Mutating an antibody Fv against an HNH nuclease domain-containing protein

The surface covered by this antibody Fv was a largely hydrophobic helical face, with its neighbouring loops, on an HNH nuclease domain-containing protein from Enterobacterales. Every structure and every effect on binding described here came from computation, not experiment.

Target sequence: MPQVKAVLTTSIDEEPPASFMLKPKLQRWQNVKWLRWVKSQPCVCCKRPADDPHHIIGHGQYGIGTKAHDLFTIPLCRECHNELHRDPKIWEQKHGSQIVLLFRFLDRSLGIGAIV

Starting Fv: VH: QVQLVQSGAEVKKPGSSVKVSCKASGYTLFLHFYNWVRQAPGQGLEWMGRVFPGLDYTDYAEKFKKRVTITADKSTSTAYMELSSLRSEDTAVYYCARQGLLFIRRNYWGQGTLVTVSS VL: EIVLTQSPDFQSVTPKEKVTITCSANSALQPVYWYQQKPDQSPKLWVHGVYNLLSGVPSRFSGSGSGTDFTLTINSLEAEDAATYYCHHRFILDITFGGGTKVEIK

Predicted starting complex, target first:
């Protein structure tokens, strides 16, 4: 039984592109409805209200001034978000991998019906 | 049009290793899971593990964790699965399969690679 | 860990008759997918998200179920439908296949 209204419908919505084209143009998957969902969810670390959605950093071909696909976002509060940007490696040692946190968040979103 | 082309059949002795390749034509290996699934003769499908190259993420089924290594080479768009300490019960067809993170409606499987383990 | 149990393991069915394949999960809230595999071929994704037939799948196929119990149905079996069918669960962090159901023409 879904607990929330669906935000993504995997049988009809477009998936992120298979590849990035780097400089000077980076194409990324954008989805405002998804970002609103992420922002509405508690921080994955401390459960306080999230700040703007955090795009995953340091795990791919994403460069300075470019963002990951909007699908690759997690809710972080302002303090956890700032801590992460100061030192992502120490942060991940302390809080766990951003990738695992993303996958858990996506699985939770599947489980409560935000993704169907 | 995506195609996954796997390396050819192999015959191996017990105790050795095999490395199977899976080349993705027409696309880069960045933002999808590349799964490895095997099927022993007359048996069902058995998930072994996968790699998500764009996030440098790999995970393995517990049964295979100690013997399998799954990697990807982004420059050649090729995923690899290496299984060590082979036994006769490892005789199977080994498939690679591409899935999106959430969006798996596209059906992309390699042709399969028969690995036969016999003395 | 999610375990999928398919039933039956095998059925031999007269042409034009109904085929019913079940898949039972050991816990609720499962997105379930179905694959078709013919001898000496790679599996093909057949049904996405319990209900949605992939492009090219005949309308005589349907998927149903919720919670822990899921069904693949072939309304009127055709010769080309003889194959093994697998249910599949796929969360990002939880992946499993059922044991398979082989369907033959009697």

Numbering runs sequentially along each chain. Antibody residues are marked heavy or light, and all other residues belong to the target.

At the start, heavy Phe33, Leu55, Tyr57 and Leu101 and light Ile92 and Leu93 gathered around the target's helical Phe103. The light CDR3 backbone hydrogen-bonded to Asp107, one turn along, while heavy CDR1 lay against the loop at Ala18. Each candidate was made from the best design so far, the template, and compared with it.

1. The predicted binding call for heavy D56E + Y57S was a loss. Heavy Tyr57 had covered Ile99 and Phe103, whereas serine reached only Phe103, and either acid at heavy 56 merely grazed His59. The Fv moved and heavy CDR1 let go of Ala18. Removing the ring from a hydrophobic patch was the likelier cost, although the mutations were not separated.

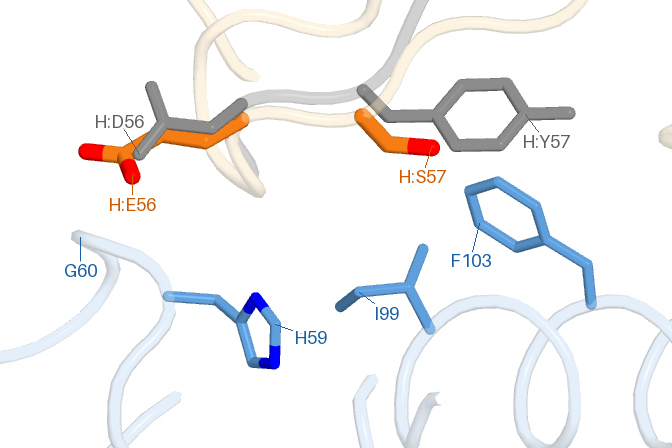
Heavy D56E + Y57S near His59, Ile99 and Phe103, with old side chains gray, new ones orange and target residues blue. These views use one predicted model apiece and draw its polar contacts as dashes; the text counts only contacts that most of the models share.

2. With heavy F30R + H32Y and light I92L, the candidate was predicted to bind about as tightly as the template, which was retained. Heavy Arg30 lay against Tyr62 instead of Ser19, heavy Tyr32 hydrogen-bonded to the Asp13 backbone, and light Leu92 added packing against Asp107. The repositioned Fv gave up Ala18, and heavy Leu101 left Phe72, so gains and losses may have cancelled.

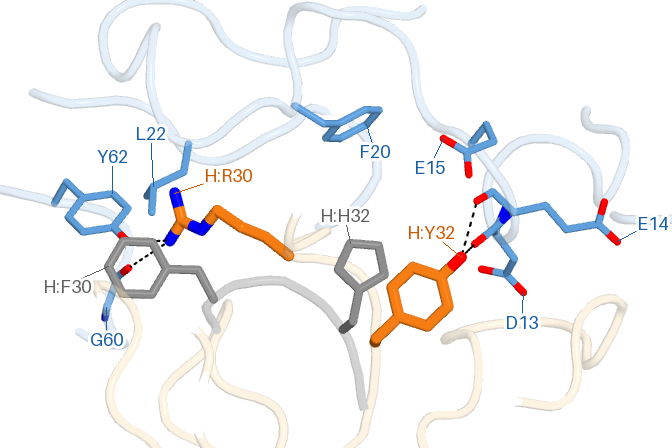
Heavy F30R + H32Y with target Asp13, Phe20 and Tyr62.

3. As for heavy G100A + light F91S, modelled binding was tighter, and this became the template. Both sites lost contact: heavy Ala100 had no steady partner, and light Ser91 only brushed Asp107, where phenylalanine had covered it and Leu110. The Fv resettled away from Ala18, bringing heavy Phe52 onto Phe103, heavy Leu55 onto Phe72 and light Ile92 against Asp107. The benefit plausibly came from this new seating.

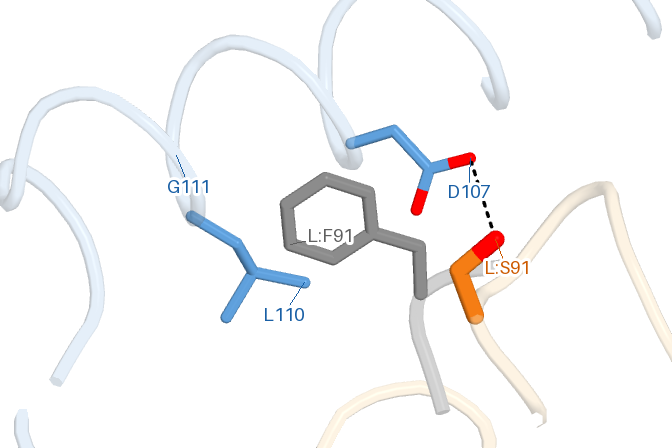
Light F91S with target Asp107, Leu110 and Gly111.

4. Relative to the template, heavy L29F + F30I was predicted to bind worse. Heavy Phe29 lost leucine's faint touch on Pro16, while heavy Ile30 met Phe20 and heavy Tyr27 gained Glu15. These contacts did not explain the loss.

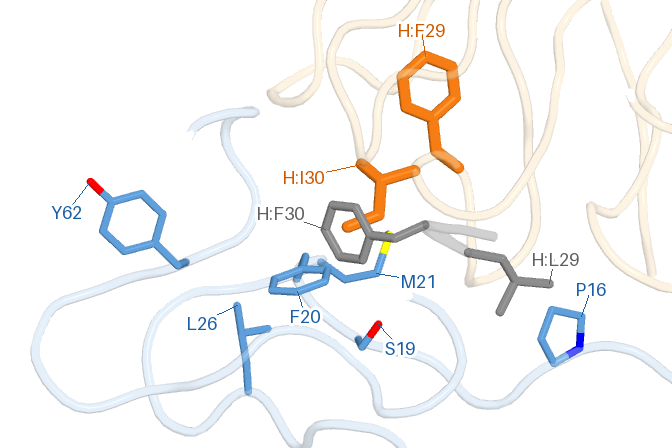
Heavy L29F + F30I with target Pro16, Phe20 and Tyr62.

5. The computed call for heavy Y27K + L31D + L102S was a loss of binding. Heavy Leu31 had rested on Phe20, Leu71 and Phe72, and heavy Leu102 on Thr10 and Leu71. Their polar replacements hardly reached the target, and heavy Lys27 held no steady contact. Heavy Phe30 picked up Trp29 and Leu71, apparently too little to replace the leucines on this greasy loop surface.

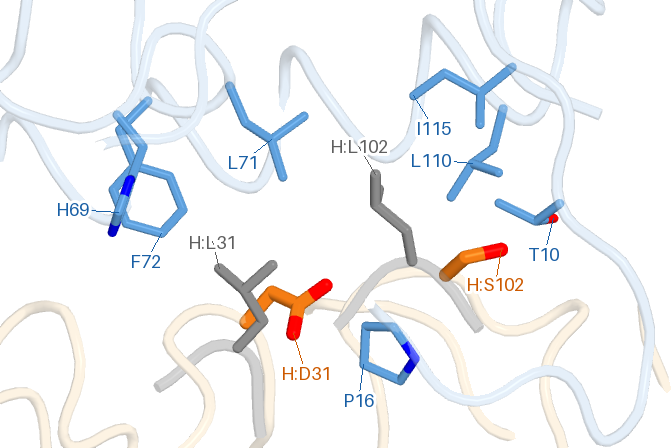
Heavy L31D + L102S with target Thr10, Leu71, Phe72 and Leu110.

6. Heavy Y27I + light I92S gave a far looser predicted binder than the template. Light Ile92 had spanned Phe103, Leu106, Asp107 and Leu110. Serine kept only Phe103, adding a hydrogen bond to its backbone, and in the shifted complex light 92 and 93 both lost their backbone bonds to Asp107. Heavy Tyr27 had been marginal, so the light mutation seemed the likelier cause.

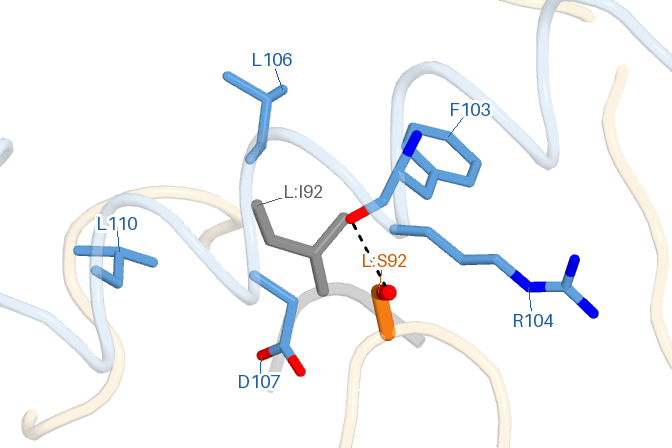
Light I92S with target Phe103, Leu106, Asp107 and Leu110.

7. For heavy L29M + F30M, computed binding was much like that of the template, which stayed. Heavy Met29 made no lasting contact, and heavy Met30 settled against Tyr62, which phenylalanine had only skimmed. Extra packing there seemed to count for little.

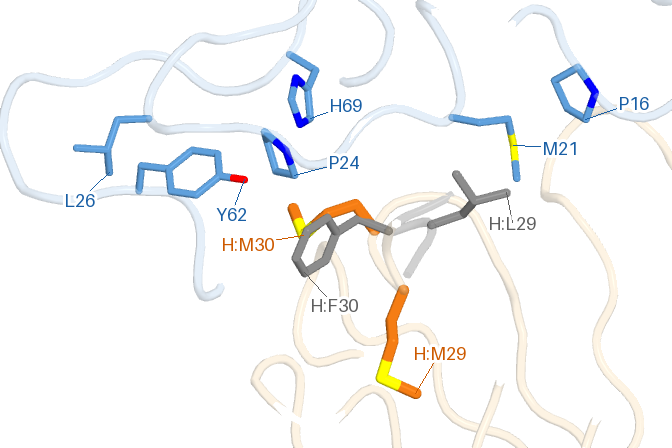
Heavy L29M + F30M with target Pro16, Met21 and Tyr62.

8. Against the template, heavy F33V with light I92R + L93F was expected to bind far worse. The Fv could not be placed reliably, so its new contacts were unknown. All three original side chains had touched Phe103. Shrinking one, charging another and enlarging the third probably spoiled the fit around that ring, though no single mutation could be blamed.

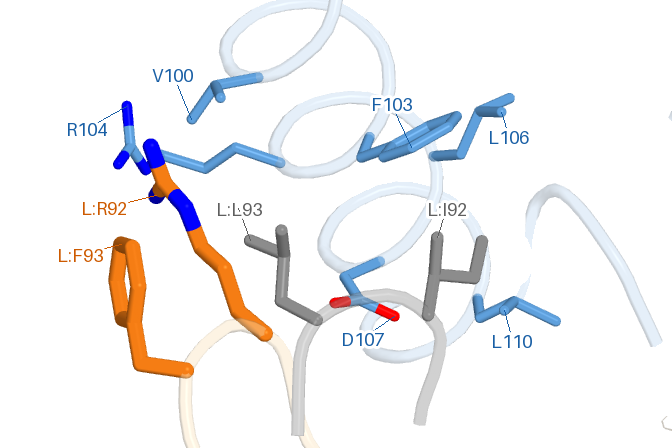
Light I92R + L93F laid onto the template's pose, with target Phe103, Arg104 and Asp107.

9. The predicted call for heavy F103I + light I92L was a gain, and both were carried forward. Heavy Ile103 kept Thr10, reached the hydrophobic Leu110 and Val116, and made a backbone hydrogen bond to Asp13. Heavy Ala100 and Leu102 also closed on Asp13. Light Leu92 released Leu110 but otherwise held the helix as before. The contacts pointed toward heavy CDR3, but its mutation was never tested alone.

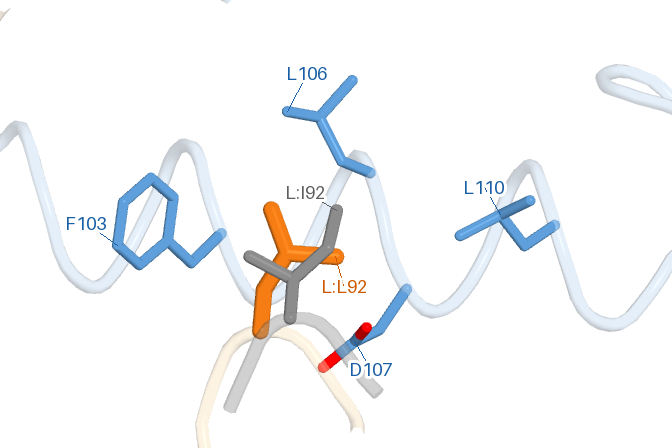
Light I92L with target Phe103, Leu106, Asp107 and Leu110.

10. Light S91R + L93N produced a binder modelled as far looser than the template. Light Leu93 had lain across Val100, Phe103 and Arg104, whereas asparagine lost Phe103 and scarcely met the others. Light Arg91 only grazed Asp107 despite its complementary charge. The Fv shifted and heavy Ala100 and Leu102 lost Asp13, suggesting that a disturbance in the light chain could spread across the interface.

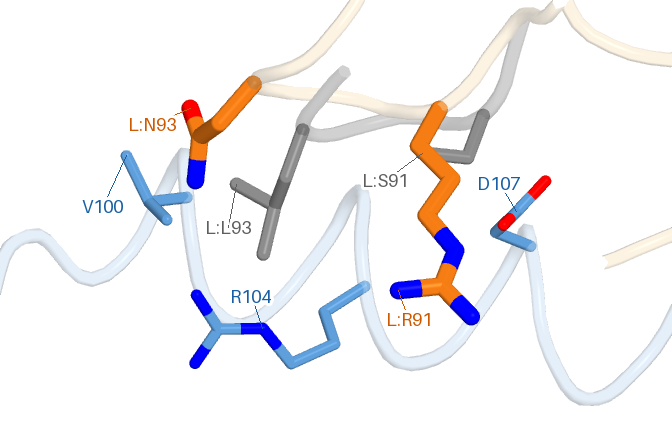
Light S91R + L93N with target Val100, Arg104 and Asp107, the template laid onto the new pose.

11. As for heavy L31G + F52E + L102R, predicted binding was far looser, and no trustworthy complex emerged. In the template, heavy Leu31 had touched Phe20 and Phe72, heavy Phe52 had bridged Phe72 and Phe103, and heavy Leu102 had partners including Leu71, Leu106 and Ile115. Deleting one side chain and putting charges against such nonpolar surfaces was presumably too costly.

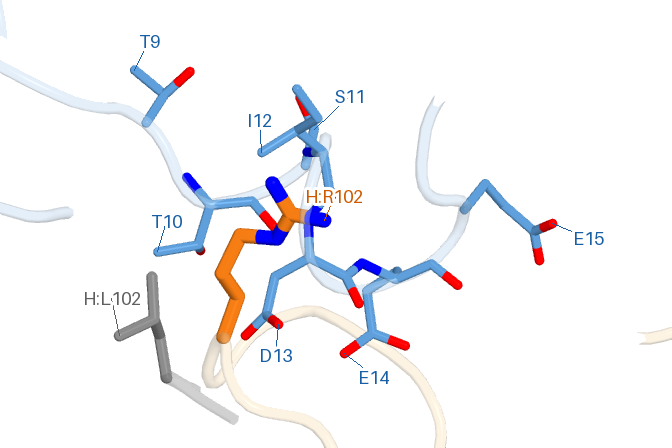
Heavy L102R laid onto the template's pose, with the target stretch from Thr9 to Glu15.

12. Relative to the template, heavy Y27L + L55R was predicted to bind far worse, with no dependable placement. Heavy Tyr27 had only brushed Pro16, but heavy Leu55 had sat among Phe72, Ile99 and Phe103. A long, charged arginine in that hydrophobic niche was the more plausible culprit.

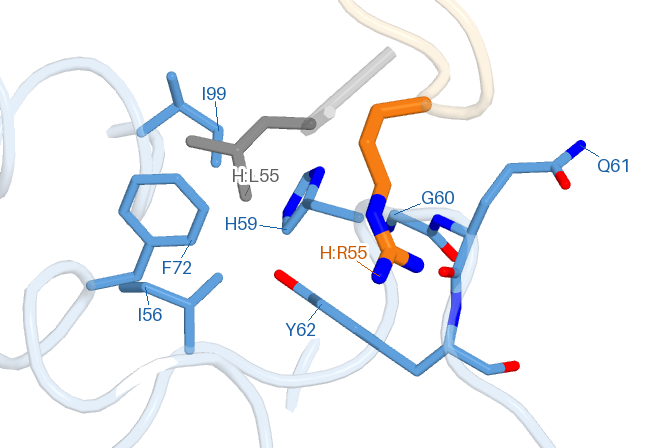
Heavy L55R laid onto the template's pose, with target Gln61, Phe72 and Ile99.

13. The modelled binding call for heavy F30Y + light L92F was a loss. Light Phe92 kept leucine's partners, and heavy Tyr30 kept Met21 but not Leu22. Despite some new packing elsewhere, heavy Leu101 left Phe103, heavy Leu102 lost its bond to Asp13, and light Asp94 approached the like-charged Asp107. The larger ring at light 92 may have displaced its neighbours.

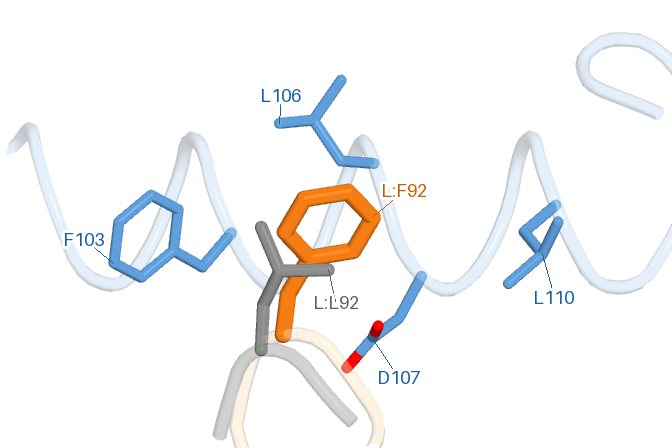
Light L92F with target Phe103, Leu106, Asp107 and Leu110.

14. With heavy F52I + R105Y, the candidate was a looser predicted binder than the template. Heavy Ile52 held Phe103 but no longer bridged to Phe72. Heavy Tyr105 lost arginine's hydrogen bond to Thr10 and just skimmed Ser11. The Fv also moved, taking heavy Phe33 off Phe103, and either mutation could have been responsible.

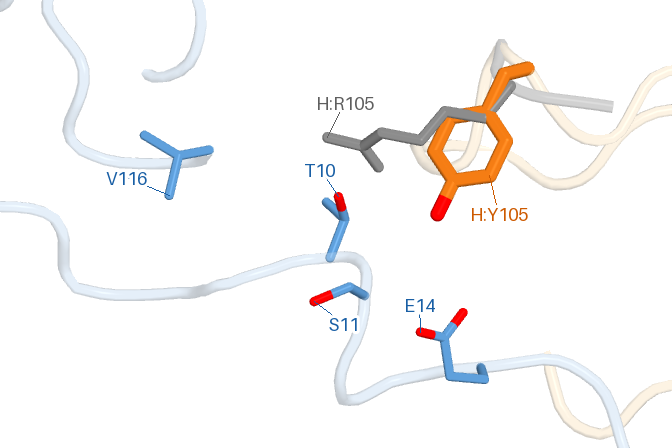
Heavy R105Y with target Thr10, Ser11, Glu14 and Val116.

15. For heavy G54A + A100E + L101F, computed binding was tighter, making this the template. Heavy Phe101 spread over Leu71, Phe72, Phe103 and Leu106, where leucine had held only Phe103, and heavy Ala54 met Phe72. As the Fv adjusted, heavy Arg105 gained a bond to the Thr10 backbone. Fuller hydrophobic packing probably outweighed the lost Asp13 contacts and the closeness of heavy Glu100 to the like-charged Glu15.

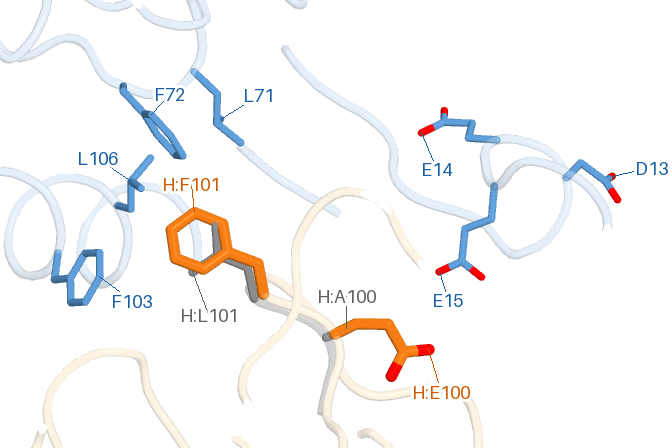
Heavy A100E + L101F with target Glu15, Leu71, Phe72, Phe103 and Leu106.

16. Compared with the template, heavy H32Y + light P31F was expected to bind about the same, and was not kept. Neither side chain at heavy 32 engaged the target steadily. Light Phe31 newly reached Leu110 and light Gln30 met Gly111, but this added coverage apparently mattered little.

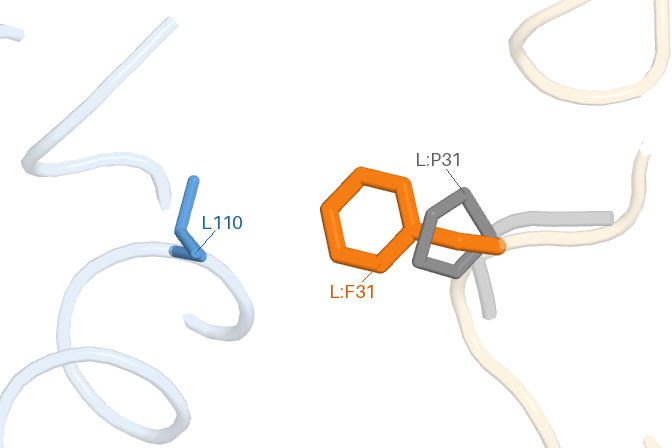
Light P31F with target Leu110.

The best design was candidate 15, which carried heavy G54A + G100E + L101F + F103I and light F91S + I92L relative to the start. It was predicted to bind far better than the starting Fv, with a confidently modelled interface.

Final Fv: VH: QVQLVQSGAEVKKPGSSVKVSCKASGYTLFLHFYNWVRQAPGQGLEWMGRVFPALDYTDYAEKFKKRVTITADKSTSTAYMELSSLRSEDTAVYYCARQEFLIIRRNYWGQGTLVTVSS VL: EIVLTQSPDFQSVTPKEKVTITCSANSALQPVYWYQQKPDQSPKLWVHGVYNLLSGVPSRFSGSGSGTDFTLTINSLEAEDAATYYCHHRSLLDITFGGGTKVEIK

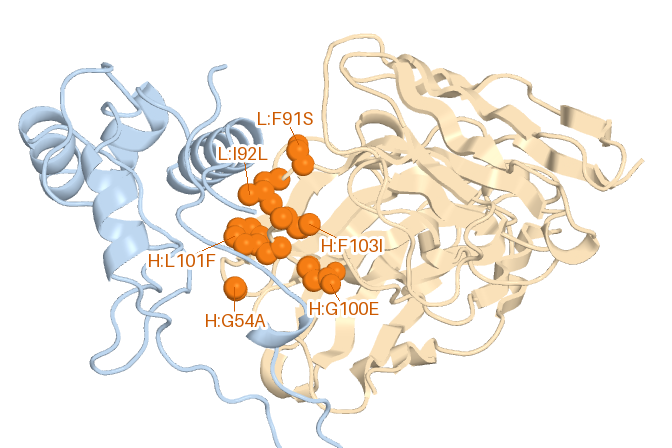
The final complex, with the target pale blue, the Fv pale orange and side chains that differ from the start as orange spheres.

The predictions favored a binder that enclosed the target's Phe103 and the adjoining Leu71 and Phe72 in hydrophobic side chains. That meant aromatics at heavy 33, 52, 57 and 101, leucines at heavy 31, 55 and 102, and alanine at heavy 54. Along the helix, they favored medium aliphatic residues at light 92 and 93, with their backbone hydrogen-bonded to Asp107, beside a small serine at light 91 that finally bonded to it too. Heavy Ile103 covered Leu110 and Val116, and heavy Arg105 supplied hydrogen bonds to Thr10.

Because the mutations came in groups, these preferences remained inferences, and heavy Glu100 in particular may have been a passenger. Extra contacts from heavy 30 or light 31 brought no evident benefit. The changes to avoid, by these predictions, were polar or charged replacements at heavy 31, 52, 55, 57 and 102 or light 92 and 93, and bulky aromatics at those two light positions.